Antibody substitutions at a helical surface of human COA8

The target was human cytochrome c oxidase assembly factor 8 (COA8), a mitochondrial protein. The site was a largely helical surface, rich in charged side chains, and the binder was an antibody Fv. All structures and effects on binding described here came from computation rather than experiment.

Target sequence: APERGAERRDTAPSGVSRFCPPRKSCHDWIGPPDKYSNLRPVHFYIPENESPLEQKLRKLRQETQEWNQQFWANQNLTFSKEKEEFIHSRLKTKGLGLRTESGQKATLNAEEMADFYKEFLSKNFQKHMYYNRDWYKRNFAITFFMGKVALERIWNKLKQKQKKRSN

Starting Fv: VH: EVQLVESGGGLVQPGRSLRLSCAASGFTFSSYSMNWVRQAPGKGLEWVSYISGSGGSTSYADSVQGRFTISRDNGKNSLYLQMNSLRAEDTALYFCARDTEYGSWSFDYWGQGTMVTVSS VL: QSELTQPRSVSGSPGQSVTISCTGTSSNIGAGYDVHWYQQHPGKAPKLLISDNSNRPSGVPDRFSGSKSGNTASLTISGLQAEDEADYYCQSYDSSLDAYVFGTGTDVTVL

The two are predicted to dock like this:
């Protein structure tokens, strides 16, 4: 699922791991790709006078980002592990070594690898169905709270304008 | 049906450690933040600790900060509380509580609790 | 120690209305954080009764109602019944503590 970072795009240099955002930034910003999920984290601005509603939105966005990164990191690791196990098992059945004469890892042909991809997708079908359902639920909730925050900000602007006129 | 079952309580001496567990069922555990709430005998409710659905964020009441560690294993649908350097004032019934999904910051399901008694 | 203030006890006869107050500070209820209410019968776990100041979860009778104004939230039980005899707690969030906070608890007695 895509990360929200459209407000401002401050991209850190490639190859910087464990980069920490500036604590006093006045804007959200996007960090470097996460090593395991390959997703770019959004680092959220915390305003000095954050309202309760704004705080709820920010924490929901933070948790959704962490949930998404955790899912894809776990899926990427599981995919890599099972792929290597499948290749190893099939090579062993053929009586072949794990490495070629040049020392590179032996591989299987496209038809053999298609069996792996089919099995992996089938095995993980239900997990991805729940992920998609959860992704839509989370994004709906985020959109809903963004709307409530926008209305709160408009209302606060109107109250300030009204108070100014009464003087 | 949502169920939360705490275990691991017991009688321990001050300064010792205890680990509480909470087994969750009937809902998608990883989608919910979880809390520990305690109640000393004859007293009110006291929030102890929070952990986000992913496990990426935690927080603690001042009274337990640095001594207690909340954790979760989403693969096992389990919540944990590691309690170190226990004191007599930690004596309480410890509840596992589910934080409401997406934004209320209230506790919609509770376990029945596990009793921790810290006494010489 | 930050706690939301509730009366120690409240009593009423069957059919009467009782109101339980929950008073906070400028870092919790006064800051605009929502208030939630729990009912706890003796020897039982708490049960969520009211969320988000006035929302009744499914299965909670409509004789329970909540409101919030300023630093104070209120739970009202209209048409008091014998099974309403229990302890009641309010709960909110405190920004200065970065913590959930509970009220001191109110013992409701049905006469």
């Amino acid at each position: 699922a895509p990360e929200r970072g459209a407000e401002r795009r401050d991209t850190a240099p490639s190859g910087v791991s464990r980069f920490c955002p500036p604590r006093k930034s006045c804007h959200d910003w996007i960090g470097p790709p996460d090593k395991y999920s390959n997703l770019r984290p959004v680092h959220f601005y915390i305003p000095e006078n954050e309202s309760p509603l704004e705080q709820k939105l920010r924490k929901l966005r933070q948790e959704t980002q962490e949930w998404n990164q955790q899912f894809w990191a776990n899926q990427n690791l599981t995919f890599s592990k099972e792929k290597e196990e499948f290749i190893h098992s099939r090579l062993k059945t053929k009586g072949l070594g794990l490495r070629t004469e040049s020392g590179q890892k032996a591989t299987l042909n496209a038809e053999e690898m298609a069996d792996f991809y089919k099995e992996f997708l089938s095995k993980n079908f239900q997990k991805h169905m729940y992920y998609n359902r959860d992704w839509y639920k989370r994004n709906f909730a985020i959109t809903f709270f963004m709307g409530k925050v926008a209305l709160e900000r408009i209302w606060n602007k109107l109250k300030q304008k009204q108070k100014k006129r009464s003087n | 049906e949502v169920q939360l079952v705490e275990s691991g309580g017991g009688l321990v001496q001050p300064g010792r450690s205890l680990r509480l567990s909470c087994a969750a069922s009937g809902f998608t555990f990883s989608s919910y933040s979880m809390n520990w709430v305690r109640q000393a005998p004859g007293k009110g409710l006291e929030w102890v600790s929070y952990i986000s659905g992913s496990g990426g964020s935690t927080s603690y009441a001042d009274s337990v900060q640095g001594r207690f560690t909340i954790s979760r294993d989403n693969g096992k649908n389990s919540l944990y509380l590691q309690m170190n350097s226990l004191r007599a004032e930690d004596t309480a019934l410890y509840f596992c509580a589910r934080d409401t999904e997406y934004g209320s910051w209230s506790f919609d399901y509770w376990g029945q609790g596990t009793m921790v008694t810290v006494s010489s | 120690q930050s706690e939301l203030t509730q009366p120690r006890s409240v009593s009423g006869s069957p059919g009467q209305s009782v109101t339980i107050s929950c008073t906070g500070t400028s870092s919790n209820i006064g800051a605009g954080y929502d208030v939630h209410w729990y009912q706890q019968h003796p020897g039982k776990a708490p049960k969520l009764l009211i969320s988000d100041n006035s929302n009744r979860p499914s299965g909670v009778p409509d004789r329970f109602s909540g409101s919030k104004s300023g630093n104070t939230a209120s739970l009202t039980i209209s048409g008091l019944q014998a099974e309403d005899e229990a302890d009641y707690y309010c709960q909110s969030y405190d920004s200065s503590l970065d913590a959930y906070v509970f009220g001191t608890g109110t013992d409701v007695t049905v006469l």

Numbering ran sequentially along each chain, following no antibody scheme. In the starting model, CDR-H2 hydrogen-bonded to target Glu63, Glu66 and Gln70, and CDR-H1 to Arg133 and Asp134. CDR-H3 bridged the target segments around Lys56 and Lys137, while the light chain met target Pro52, Gln55, Lys56 and Lys59. Each design was built on, and compared with, the best so far, called the template.

The first design combined heavy-chain S52Y/G103W with light-chain A31W. Ser52 had hydrogen-bonded to target Glu63, Gly103 had made a backbone hydrogen bond to target Lys56, and Ala31 had grazed target Pro52. This variant was predicted to be a far worse binder than the template. It could not be placed reliably, perhaps because large aromatic rings did not fit where small residues had approached the target.

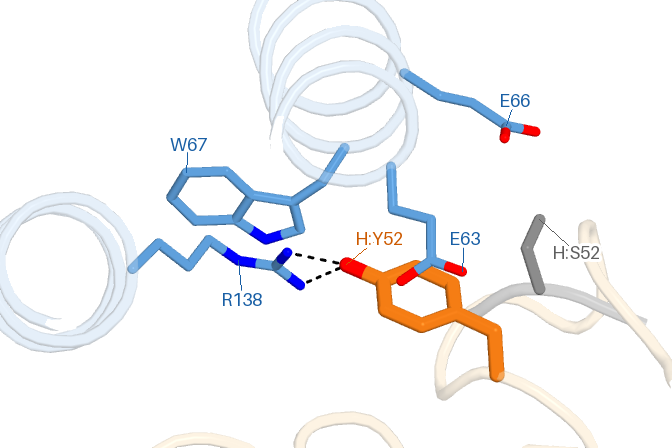
Heavy-chain S52Y, with the old side chain gray, the new one orange, and target Glu63, Glu66, Trp67 and Arg138 blue. Dashes in these pictures mark polar contacts in a single prediction; only those that persist from model to model count as bonds in the text.

Heavy-chain S33A/W105F changed a CDR-H1 serine without lasting contacts and a CDR-H3 tryptophan that lay against target Gln55, Lys56 and Lys59. With this pair, predicted affinity fell steeply. No dependable pose emerged. The smaller ring may have covered those long side chains less well, although S33A could also have been responsible.

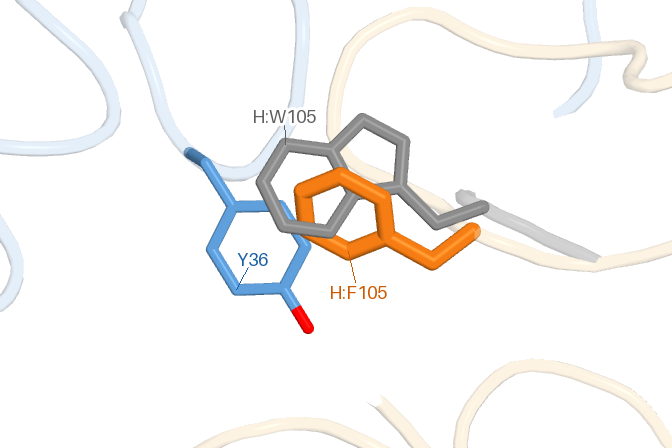
Heavy-chain W105F with target Tyr36, the old binder superposed on the new pose.

Heavy-chain S33A was then joined to light-chain D52Y/S54D in CDR-L2. None of the replaced residues had consistently touched the target. The resulting Fv was expected to stick far less well than the template. Its placement was uncertain, and the original contacts did not explain the loss.

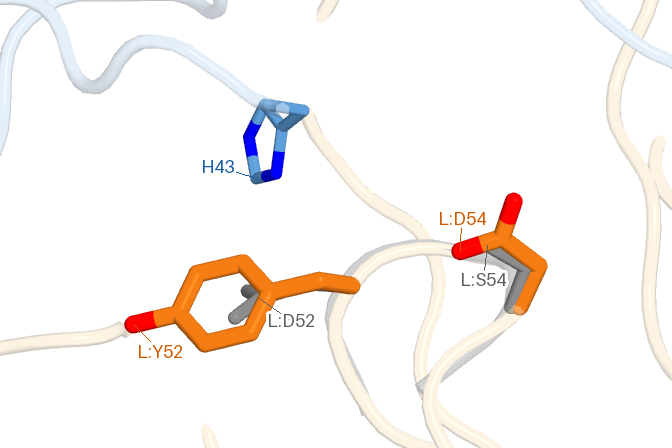
Light-chain D52Y/S54D with target His43, the old binder superposed on the new pose.

The next design carried heavy-chain S54N/G56R/Y102E and light-chain A31Y/Y93L. Heavy-chain Ser54 had hydrogen-bonded to target Glu63, Glu66 and Gln70, and Tyr102 had rested against target Leu60, Lys137, Arg138 and Ala141. Light-chain Tyr93 had bonded to target Gln55, while the glycine and alanine had brushed target Glu66 and Pro52, respectively. In the screen, this set was predicted to weaken binding greatly. No convincing complex formed, plausibly because aromatic packing and hydrogen bonds were disturbed together.

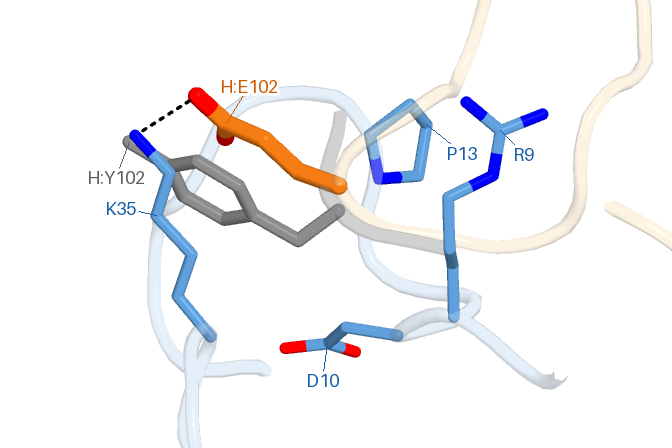
Heavy-chain Y102E with target Arg9, Asp10, Pro13 and Lys35, the old binder superposed on the new pose.

Heavy-chain S33G/G53S/R98K/T100S/S104D altered all three heavy-chain loops. Gly53 had made a backbone hydrogen bond to target Glu63 and Ser104 had skimmed target Lys56, while the others had no persistent contact. The computed estimate was that these substitutions strengthened binding slightly, and the design became the template. The new Ser53 hydrogen-bonded to target Arg138. Heavy-chain Tyr50 gained a bond to target Glu63, and Ser52 shifted its bond to target Glu66 while leaning on Glu63. Heavy-chain Ser54 lost its backbone bond to that same Glu63, and Tyr102 left target Ala141. The rearranged polar network may have helped, but no single substitution could be credited.

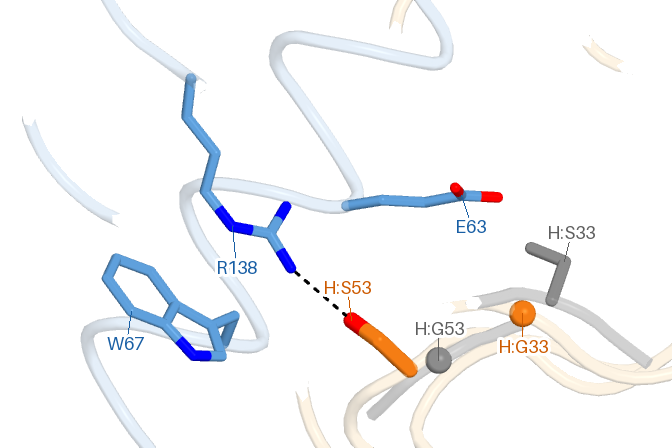
Heavy-chain G53S/S33G with target Glu63, Trp67 and Arg138.

Heavy-chain S31N/Y50H/Y102E came next. Ser31 had hydrogen-bonded to target Asp134 and Arg138, Tyr50 had bonded to target Glu63, and Tyr102 had contacted target Leu60, Lys137 and Arg138. The variant was modelled as a much poorer binder than the template, with no trustworthy pose. Both designs containing Glu102 fared badly, suggesting that a complementary charge could not replace the ring, though neither tested it alone.

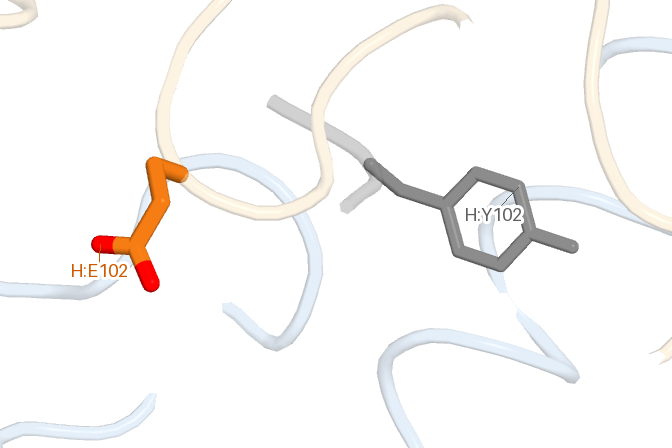
Heavy-chain Y102E, the old binder superposed on the new pose, with no target residue near enough to draw.

Heavy-chain S53W/S100T/D104S replaced the serine bonded to target Arg138 and reverted two CDR-H3 positions that lacked stable contacts. Computed affinity dropped sharply, and the Fv found no well-defined position. Tryptophan was the likeliest cause, since it removed a bonding hydroxyl and added considerable bulk.

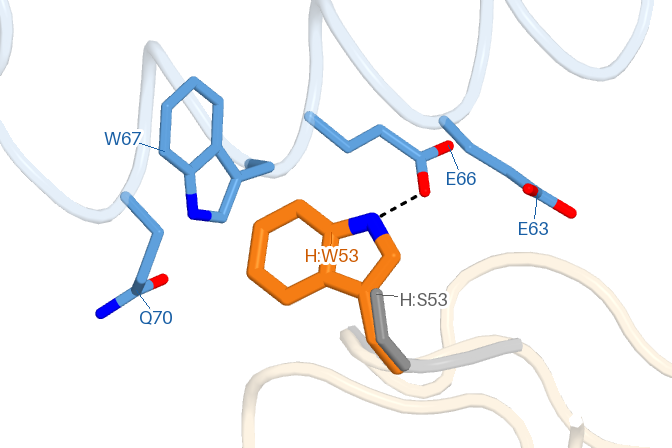
Heavy-chain S53W with target Glu63, Glu66, Trp67 and Gln70, the old binder superposed on the new pose.

The same reversions, heavy-chain S100T/D104S, were paired with light-chain G32D, at a CDR-L1 glycine that just reached target Pro52. This Fv was predicted to stick about as well as the template, which was retained. Asp32 still only grazed target Pro52, Ser104 brushed target Lys56, and heavy-chain Ser54 lost its backbone bond to target Gln70. The apparent tolerance of the reversions reinforced the suspicion of Trp53.

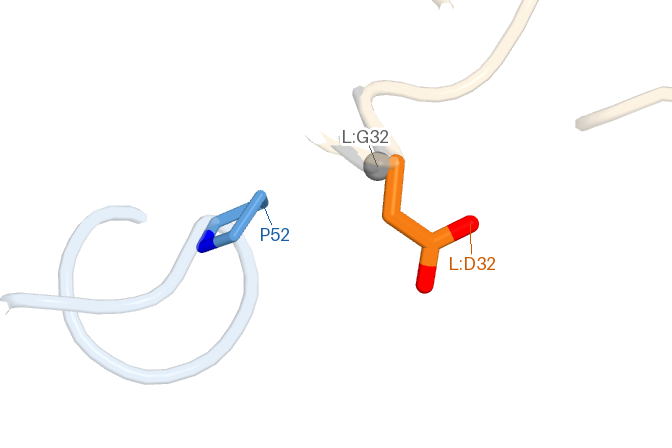
Light-chain G32D with target Pro52.

Heavy-chain Y102F/D104S removed the hydroxyl from a tyrosine that lay against target Leu60, Lys137 and Arg138 and hydrogen-bonded to the arginine. Asp104 had no regular partner. The pair was predicted to strengthen binding, and this design became the template. Phe102 stayed against target Lys137 and Arg138, heavy-chain Ser31 settled onto target Asp134, and heavy-chain framework Asn74 bonded to target Gln70. A plain ring may have suited the aliphatic stems of lysine and arginine, making the hydroxyl dispensable, although D104S could have contributed.

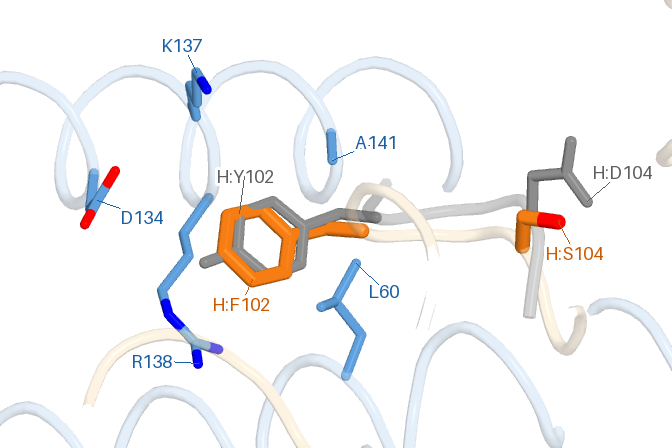
Heavy-chain Y102F/D104S with target Leu60, Asp134, Lys137, Arg138 and Ala141.

Heavy-chain S53H/S100T/F102Y changed that ring, the serine bonded to target Arg138, and the noncontacting Ser100. The calculation suggested much weaker binding. His53 lay against target Glu63 and Trp67 without the arginine bond, and Tyr102 touched target Leu60, Lys137 and Arg138. Heavy-chain Ser31, Tyr50 and Ser52 all lost packing, so a larger residue at position 53 may have displaced its neighbours.

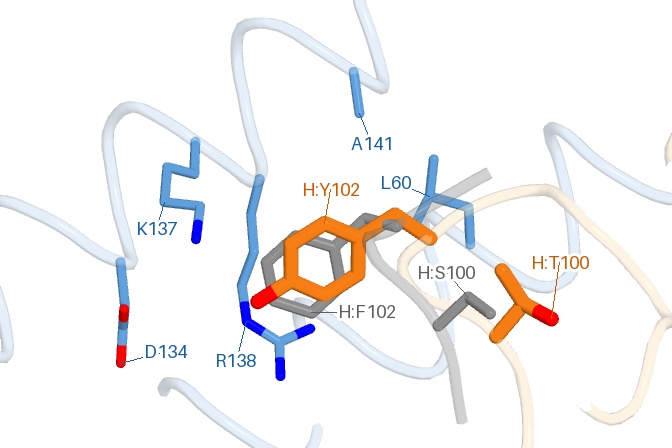
Heavy-chain F102Y/S100T with target Leu60, Asp134, Lys137, Arg138 and Ala141.

Heavy-chain S100T/E101Y/F102Y repeated two of those substitutions and replaced Glu101, which had formed a salt bridge with target Lys137. This variant was a far worse predicted binder than the template. Tyr101 scarcely reached that lysine, and Tyr102 packed against it alone. Light-chain Asp52 gained a salt bridge to target Lys56, but heavy-chain Ser31 lost its packing and Asn74 its hydrogen bond. Adjacent tyrosines perhaps seated the loop poorly.

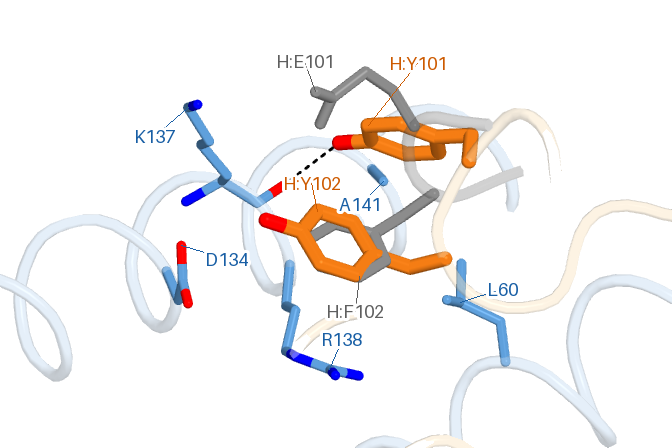
Heavy-chain F102Y/E101Y with target Leu60, Asp134, Lys137, Arg138 and Ala141.

Heavy-chain S100Y/S106G changed two CDR-H3 serines, neither in sustained contact with the target. Modelled affinity rose slightly, making this the template. The new residues made no steady contacts either, but heavy-chain Phe102 extended its packing to target Asp134, and light-chain Asp52 formed a salt bridge with target Lys56. Heavy-chain Glu101 lost its salt bridge, and Tyr50 its packing against target Glu63. Any benefit was probably indirect, through loop shape.

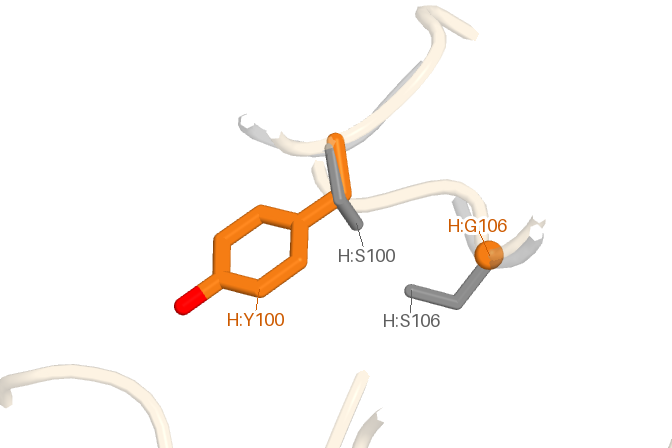
Heavy-chain S100Y/S106G, with no target residue near enough to draw.

Heavy-chain S54K was combined with light-chain G32Y. The serine had packed against and hydrogen-bonded to target Glu66 and Gln70, and the glycine had grazed target Pro52. This Fv was expected to hold the target far less well than the template. Lys54 contacted target Glu66 without a salt bridge, while Tyr32 reached target Leu53, Lys56, Phe145 and Lys148. The pose shifted, and CDR-H1 lost its bonds to target Arg133, Asp134 and Arg138, which apparently outweighed the new contacts.

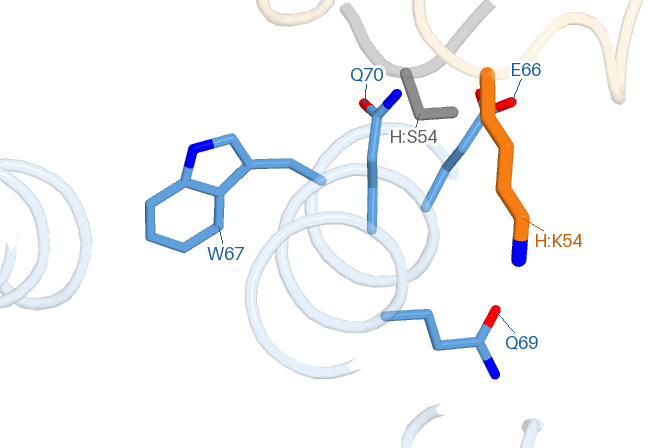
Heavy-chain S54K with target Glu66, Trp67, Gln69 and Gln70.

Heavy-chain G103D stood alone, at the glycine with a backbone bond to target Lys56. The screen predicted weaker binding. Asp103 kept that bond and lay against target Ala141 and Phe145. CDR-H2 gained contacts with target Gln62, Glu63 and Glu66, but heavy-chain Thr28 and Ser53 lost their bonds to target Arg133 and Arg138. Placing a carboxylate against nonpolar side chains probably carried a desolvation cost.

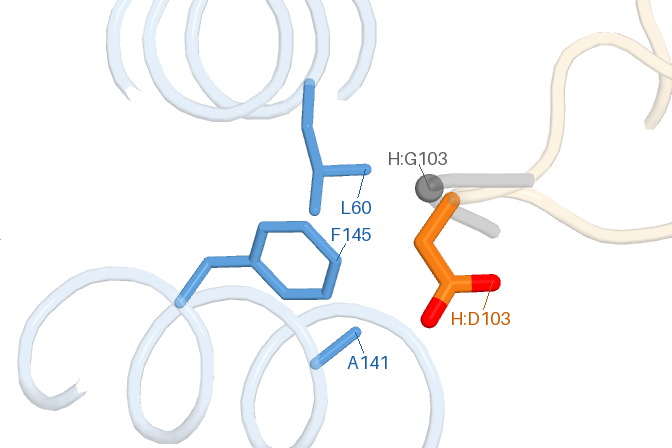
Heavy-chain G103D with target Leu60, Ala141 and Phe145.

Heavy-chain Y100T/F102W/G106S restored two noncontacting positions to their starting residues and enlarged the ring resting on target Asp134, Lys137 and Arg138. The prediction was a large loss of binding. Trp102 only brushed target Ala141 and Phe145, and light-chain Tyr33 lost its packing against target Gln55. The indole seemed not to fit where phenylalanine had, although the reversions may have added to the loss.

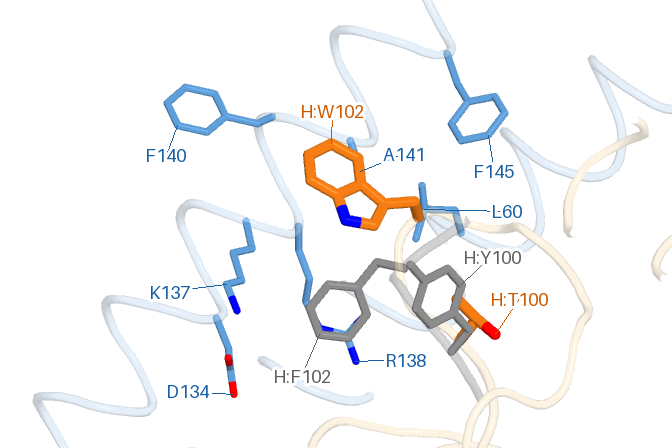
Heavy-chain F102W/Y100T with target residues including Asp134, Lys137, Arg138, Ala141 and Phe145.

The best design overall was therefore the template produced by heavy-chain S100Y/S106G. Relative to the start, it carried heavy-chain S33G/G53S/R98K/T100Y/Y102F/S106G and an unchanged light chain. It was predicted to bind far better than the starting Fv, with a confidently modelled interface.

Final Fv: VH: EVQLVESGGGLVQPGRSLRLSCAASGFTFSSYGMNWVRQAPGKGLEWVSYISSSGGSTSYADSVQGRFTISRDNGKNSLYLQMNSLRAEDTALYFCAKDYEFGSWGFDYWGQGTMVTVSS VL: QSELTQPRSVSGSPGQSVTISCTGTSSNIGAGYDVHWYQQHPGKAPKLLISDNSNRPSGVPDRFSGSKSGNTASLTISGLQAEDEADYYCQSYDSSLDAYVFGTGTDVTVL

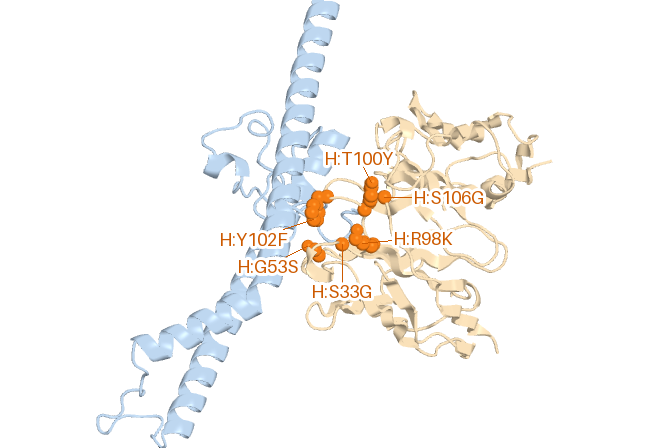
The whole final complex, with the target pale blue, the binder pale orange, and side chains that differ from the start as orange spheres.

Taken together, the predictions favored small polar residues along the target's charged helices: heavy-chain Thr28 and Ser31 at target Arg133 and Asp134, and heavy-chain Ser52, Ser53 and Ser54 among target Glu63, Glu66, Gln70 and Arg138, supported by heavy-chain Tyr50 and Asn74. In CDR-H3 they favored Phe102 against target Asp134, Lys137 and Arg138, glycine at position 103, and Trp105 across target Gln55, Lys56 and Lys59. Light-chain Tyr33 and Tyr93 supplied hydrogen bonds to target Gln55, and light-chain Asp34 and Asp52 matched the charge of target Lys56.

The predictions disfavored aspartate at heavy-chain position 103, the only substitution tested alone. Less certainly, they disfavored bulky residues at heavy-chain positions 52 to 54, tyrosine at 101, glutamate or tryptophan at 102, and a smaller ring at 105. The preferred binder kept its hydrogen-bonding residues small and laid suitably sized aromatic rings against the target's long lysine and arginine side chains.